Target, an HTH arsR-type domain-containing protein: MVVDELTDEVVDHLFHALADATRRDIVRRCVREELSVSRLAEAYPMSFAAVQKHVAVLHRAGLVTKRRSGRQQLVRTDLDAVRRARQVLDELEATWRARVDRMARLLAHDDADPAADDPAADDRGRGGNR

Starting minibinder: SMTIEEEIELFKAFYFKVLDFLRRGGGGLSEEDIKEIMKLYRMFLVIKLELRLLEEDPEKMKRIEAINEEFAKLP

A model of the two together, with the target as the first chain:
């Protein structure tokens, strides 16, 4: 797989594709078997066209592949793509965690000026012992 | 490595850390704005857990509904 830099567009497409519970269920159903769009439509209380749109969103995001078999299009989940999507989201979360943790420390410093920055005062005078 | 149950608890702890950060972060965000941000963050965490389950343990897929319900109850 080509190593791509994390971009806002890639993240947006993945989040959009996976933010809908029906699309996540389609991904789950198509892990172990190829399913036609017609067969998927039987599983949901929505129109064939609505299921087609869900599949198109998943396909555009690279989470499923489509293969022609006669008059049918068979849908299969690409587990390597699922792994890559999880890695992208893990990297995004790690970045946000680092930013949140850094800002939380800065805000605690600003909010509680000298008293909050003195562990001994906050820790009931144990001489820096915790 | 971390179990799914341990990861869920870690996500909940960090979820509340983010919420506290946003509420202390200033007058630029209304409570309604904060609620919308936290709603998106809950969805993000759920997506990550579901992808992990698809990858590592398909037989625990019944956990997906429980995870969705649990995170939907967060403030």
């Amino acid at each position: 797989m080509v190593v791509d830099e994390l971009t806002d567009e890639v993240v947006d497409h993945l989040f959009h594709a996976l933010a809908d519970a029906t699309r996540r269920d389609i991904v789950r159903r198509c892990v172990r078997e190829e399913l036609s769009v017609s067969r998927l439509a039987e599983a949901y209380p929505m129109s064939f066209a609505a299921v087609q749109k869900h599949v198109a969103v998943l396909h555009r995001a690279g989470l499923v592949t489509k293969r022609r078999s006669g008059r049918q299009q068979l849908v299969r989940t690409d587990l390597d793509a699922v792994r890559r999507a999880r890695q992208v989201l893990d990297e995004l979360e790690a970045t946000w965690r680092a930013r949140v943790d850094r800002m939380a420390r800065l805000l605690a410093h600003d909010d509680a000026d000298p008293a909050a920055d003195d562990p001994a005062a906050d820790d009931r005078g144990r001489g820096g012992n915790r | 490595s971390m179990t799914i149950e341990e990861e869920i608890e870690l996500f909940k702890a960090f979820y509340f850390k983010v919420l506290d950060f946003l509420r202390r972060g200033g007058g630029g965000l209304s409570e309604e704005d904060i609620k919308e941000i936290m709603k998106l963050y809950r969805m993000f965490l759920v997506i990550k857990l579901e992808l992990r389950l698809l990858e590592e343990d398909p037989e625990k897929m019944k956990r997906i509904e429980a995870i969705n319900e649990e995170f939907a109850k967060l403030p």

All structures and binding outcomes here came from prediction, and nothing was measured.

## Mutant 1: L51Q

Binder L51, in helix 2, sat among target L18, V82, A85 and R86. With glutamine in its place, computed binding went down, and the starting design remained the parent. The mutant could not be placed reliably on the target. A polar amide probably suited this largely nonpolar pocket poorly.

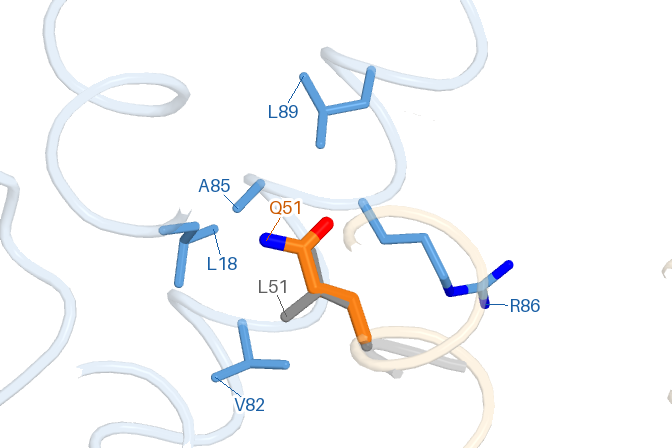
L51Q laid onto the parent's pose near target L18, V82, A85 and R86, with the old side chain gray, the new one orange and target residues blue. Dashes in these pictures mark polar contacts in a single prediction; the discussion ignores those that don't recur across predictions.

## Mutant 2: F14W and L51K

The same leucine became lysine, while binder F14, which lay against target R97 and V100 from helix 1, became tryptophan. This mutant was predicted to bind far worse and was dropped. No trustworthy complex emerged. Burying a positive charge beside target R86 was a plausible cost, though the tryptophan may have contributed.

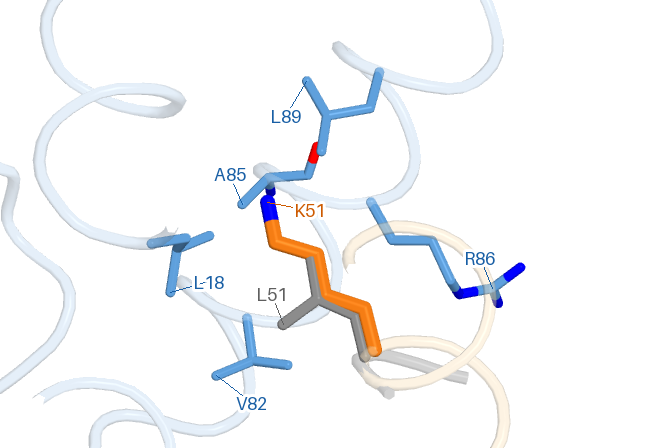
L51K laid onto the parent's pose, with target L18, V82, A85, R86 and L89.

## Mutant 3: E50F

Binder E50, in helix 2, formed a salt bridge with target R24 and was replaced by phenylalanine. Computed binding went up sharply, and this mutant became the parent. The ring still touched target R24 and also reached L18 and V27, while binder L54 gained contact with target V82. Covering this nonpolar patch appeared to be worth much more than the charge pair.

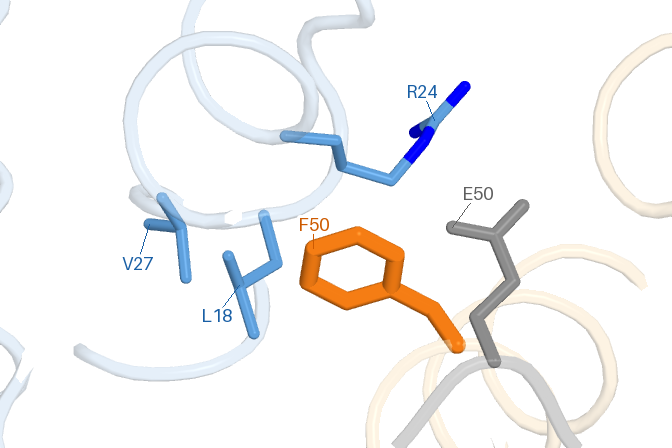
E50F with target L18, R24 and V27.

## Mutant 4: L51I

Isoleucine replaced binder L51 in the pocket formed by target L18, V82, A85 and R86. The replacement was computed to be unfavorable and was not kept. I51 lost target A85 but retained the other neighbors. Since both side chains are hydrophobic and equal in size, the pocket probably preferred the shape of leucine, which branches farther from the backbone.

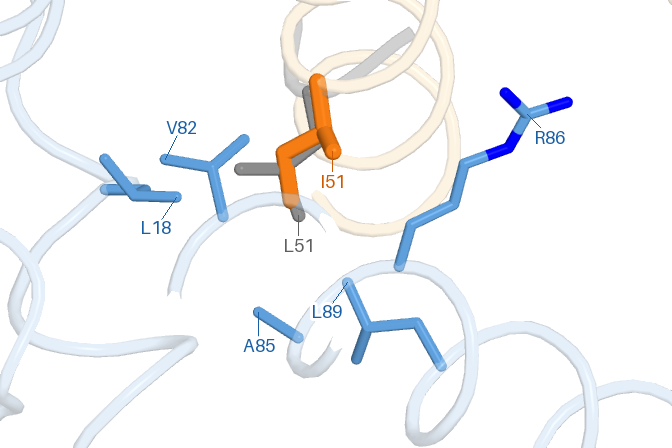
L51I with target L18, V82, A85, R86 and L89.

## Mutant 5: R52E

Binder R52, in helix 2, rested against target R86 despite their shared positive charge. Replacing it with glutamate made the design far less likely to bind, by the model, so arginine stayed. There was no dependable pose to inspect. The parent's contacts did not explain the result, since charge alone would have favored glutamate.

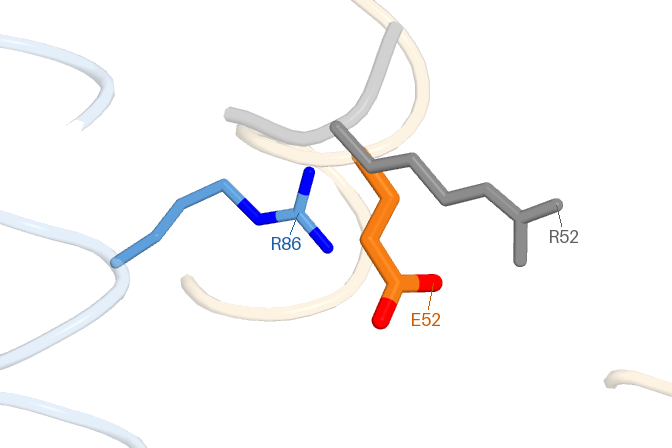
R52E beside target R86.

## Mutant 6: F50Y and R52W

Binder F50, touching target L18, R24 and V27, became tyrosine, and binder R52, beside target R86, became tryptophan. Computed binding fell steeply, and neither replacement was kept. Y50 made a hydrogen bond to the backbone of target R24 but lost V27, while W52 still met target R86. The added hydroxyl, the loss of arginine or both could have been responsible.

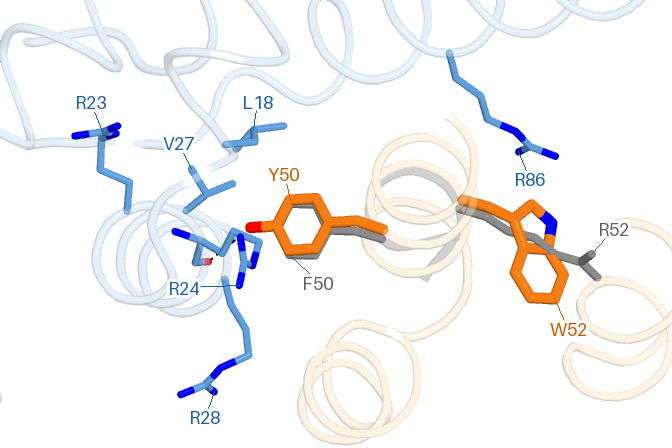
F50Y and R52W with target L18, R24, V27 and R86.

## Mutant 7: L10R and F21V

In binder helix 1, L10 had no persistent target contact, whereas F21 lay across target V100, M103, A104 and L107. With arginine at 10 and valine at 21, the mutant was predicted to bind better and became the parent.

R10 leaned on target R97 despite the like charge, and the smaller V21 touched only target M103 and A104. Binder F14 gained target D101, and binder K17 gained target V100. Helix 1 may have settled more comfortably, but neither replacement could be credited alone.

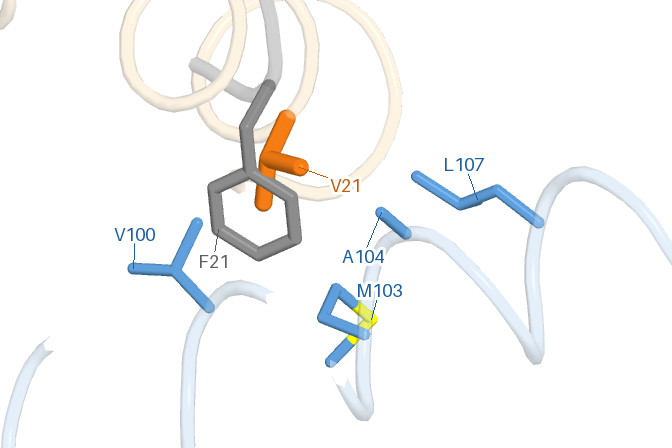
F21V with target V100, M103, A104 and L107.

## Mutant 8: Y41L

Leucine replaced binder Y41, a helix 2 residue touching target W96. Computed binding was about unchanged, and the parent was retained. L41 had no lasting contact, but binder F14 and F44 now met target W96, perhaps compensating for the missing ring.

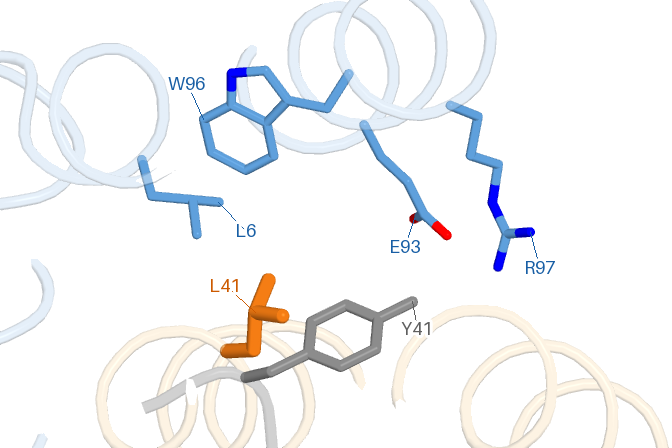
Y41L with target L6, E93, W96 and R97.

## Mutant 9: K17R and L54F

Binder K17, which touched target V100 and A104 and paired with D101, became arginine. Binder L54, lying against target V27, R28 and V82 from helix 2, became phenylalanine. The combination was computed to be unfavorable and was set aside.

R17 preserved the lysine's contacts. F54 additionally reached target V31, T77 and L79, but binder L51 lost target V82 and binder F44 lost target F15. The larger ring may have disturbed the seating of helix 2, although its effect was not isolated.

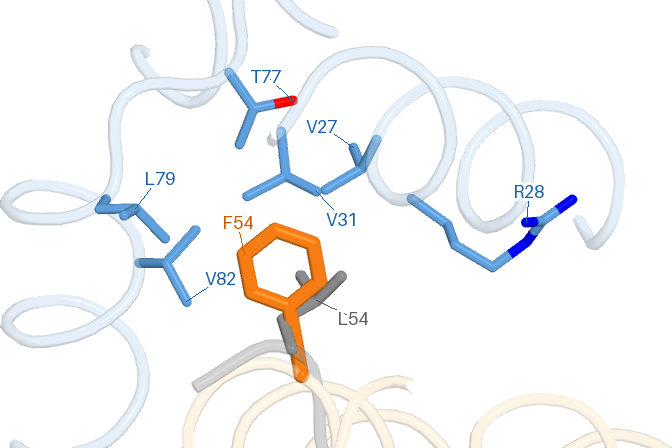
L54F with target V27, R28, V31, T77, L79 and V82.

## Mutant 10: V21M and F44W

Methionine replaced binder V21, next to target M103 and A104, and tryptophan replaced binder F44, which met target F15, L89, L92 and E93 from helix 2. The mutant was predicted to bind worse, leaving the parent in place. M21 touched target V100, M103 and L107, and W44 added target W96. Either larger side chain might have crowded the interface.

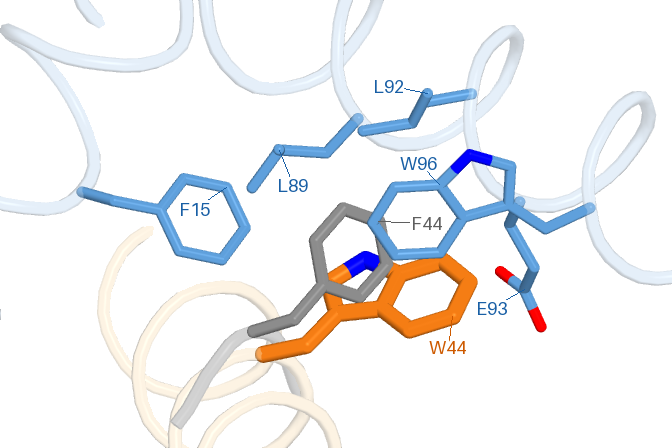
F44W with target F15, L89, L92, E93 and W96.

## Mutant 11: K48F

Binder K48, in helix 2, lay along target L89 and formed salt bridges with D90 and E93. Computed binding went down with phenylalanine there, so lysine was kept. The ring touched the same residues but could not pair with the acidic groups, which probably accounted for the loss.

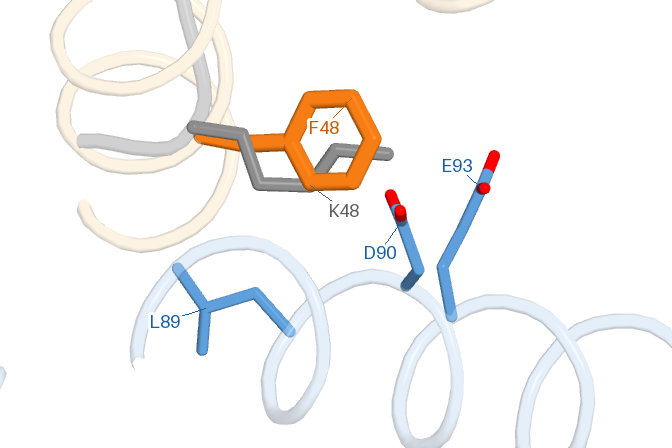
K48F with target L89, D90 and E93.

## Mutant 12: M61A

Binder M61, in helix 3, contacted target R28 and was shortened to alanine. By the model, this mutant was more likely to bind, and it became the parent. A61 still touched target R28. In the nearby binder loop, D57 gained a salt bridge with target R32 and P58 met target V31. Removing bulk may have let the loop approach more closely.

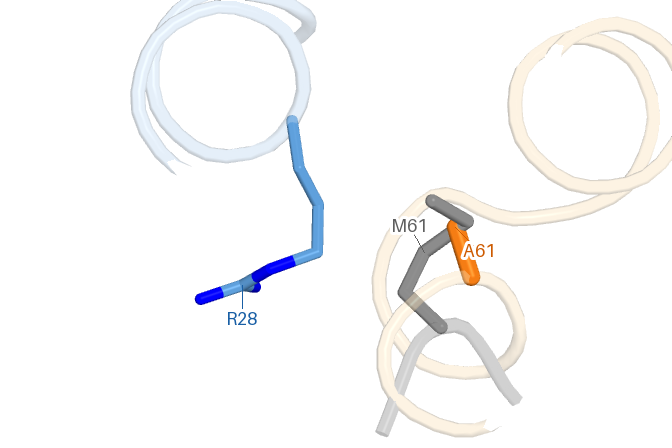
M61A beside target R28.

## Mutant 13: I47G

Glycine replaced binder I47, which rested on target F15 and L18 from helix 2. Predicted binding held about level, and the replacement was not adopted. G47 only grazed target L18, while binder L40 picked up target F15. Losing a hydrophobic side chain within a helix is often costly, but small adjustments nearby may have offset it.

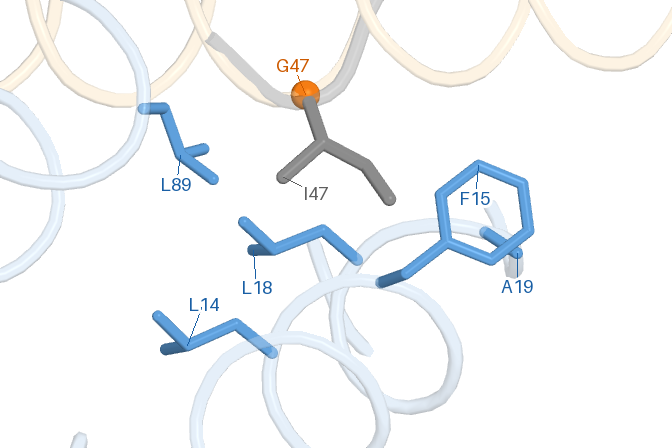
I47G with target L14, F15, L18, A19 and L89.

## Mutant 14: D57A

Binder D57, the loop residue paired with target R32, became alanine. The replacement was computed to be roughly neutral, and the parent stood. A57 made no regular target contact, but binder E59 switched its salt bridge from target R28 to R32, possibly standing in for the aspartate.

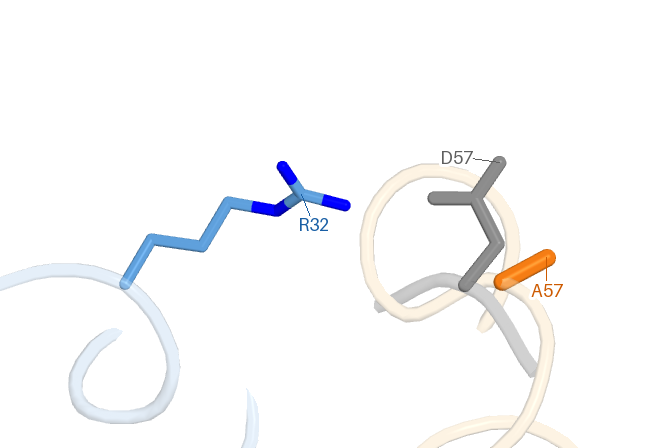
D57A beside target R32.

## Mutant 15: L51P and E59Q

Proline replaced binder L51 amid target L18, V82, A85 and R86, and glutamine replaced binder E59, the helix 3 partner of target R28. Computed binding dropped, and both were discarded. P51 lost target L18 and A85, and Q59 had no stable partner. Proline probably underfilled the pocket and strained the helix, though the lost salt bridge could also have mattered.

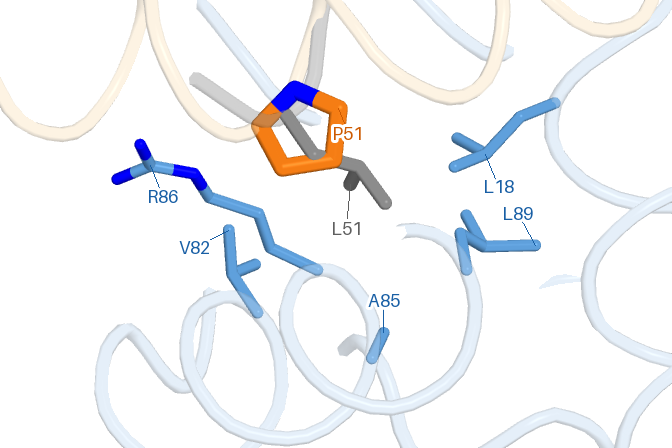
L51P with target L18, V82, A85, R86 and L89.

## Mutant 16: L54Y

Binder L54, now touching target R28 and V82, became tyrosine. This mutant was predicted to bind worse and was not carried forward. Y54 formed a hydrogen bond to the backbone of target V27 and also reached V31, T77 and L79. In helix 1, however, binder F14 lost target D101 and binder V18 lost target W96. As with the mutant containing L54F, a ring here may have gained local contact at the expense of the wider fit.

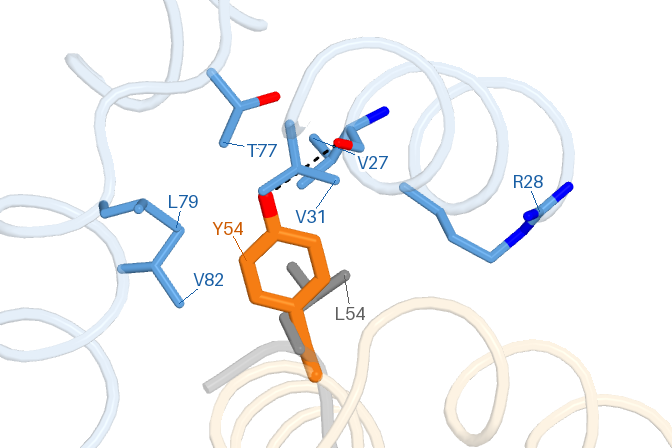
L54Y with target V27, R28, V31, T77, L79 and V82.

## Mutant 17: K73E

Binder K73, in helix 3, had no sustained contact with the target. Reversing its charge with glutamate left computed binding much the same, and the parent was kept. E73 also made no contact, probably because the position lay outside the interface.

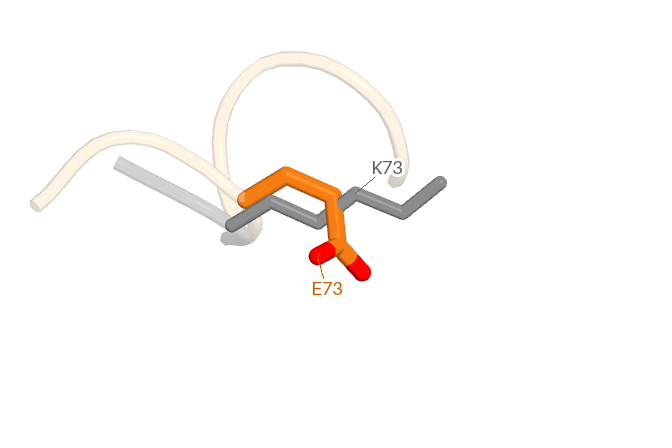
K73E, with no target residue near enough to draw.

## Mutant 18: R24K

The binder's own R24, in helix 1, touched target L107, hydrogen-bonded to its backbone and paired with target D111. With lysine there, the design was about as likely to bind, by the model, and arginine was retained. K24 still lay against target L107 but lost the polar interactions, suggesting that they contributed little.

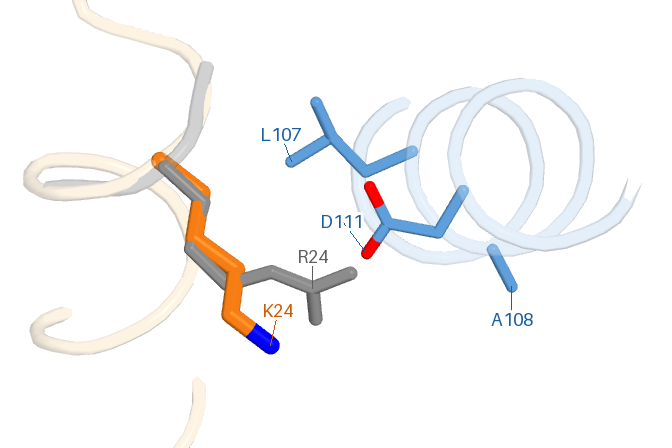
Binder R24K with target L107, A108 and D111.

## Mutant 19: E55W

Tryptophan replaced binder E55, a helix 2 residue that touched target R83 and formed a salt bridge with R86. Computed binding showed no clear change, so the parent stayed. W55 lay against target L79, R83 and R86, and the broader contact may have balanced the lost charge pair.

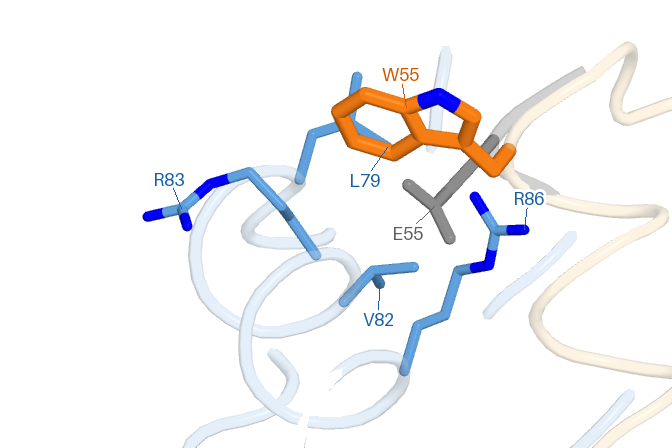
E55W with target L79, V82, R83 and R86.

## Best design

The highest-ranked design was mutant 12, carrying L10R, F21V, E50F and M61A. It was predicted to bind far better than the start, with a confidently modelled interface.

Its sequence: SMTIEEEIERFKAFYFKVLDVLRRGGGGLSEEDIKEIMKLYRMFLVIKLFLRLLEEDPEKAKRIEAINEEFAKLP

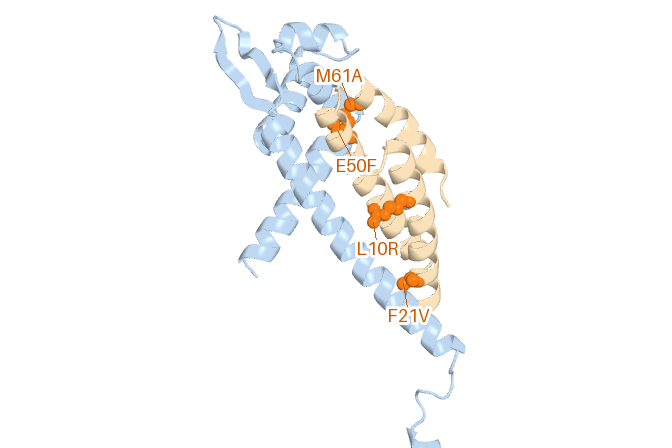
The final complex, with the target pale blue, the binder pale orange and side chains that differ from the start as orange spheres.

## What the predictions favored

The predictions favored a hydrophobic center on binder helix 2. The clearest gain came from phenylalanine at 50, against target L18, R24 and V27. Leucine suited 51, where every mutant was predicted to bind worse, even the one with isoleucine. Beside this center, the model preferred lysine at 48, facing target D90 and E93, and arginine at 52, for reasons the contacts left unclear. Binder F44 covered target F15, L89 and L92.

Elsewhere, modest size was favored: leucine at binder position 54 and alanine at 61, both near target R28. On helix 1, R10 and V21 were favored as a pair, flanking F14 and K17 along the target stretch from R97 to L107. Binder positions 24, 41, 47, 55, 57 and 73 each tolerated the single replacement tried.

The predictions argued against polar or differently shaped residues at binder position 51, glutamate at 52, and aromatic rings at 48 or 54. Tryptophan at 14, 44 or 52 appeared only in unfavorable double mutants, so its own cost remained uncertain. Side chains that merely touched more of the target did not reliably raise computed binding.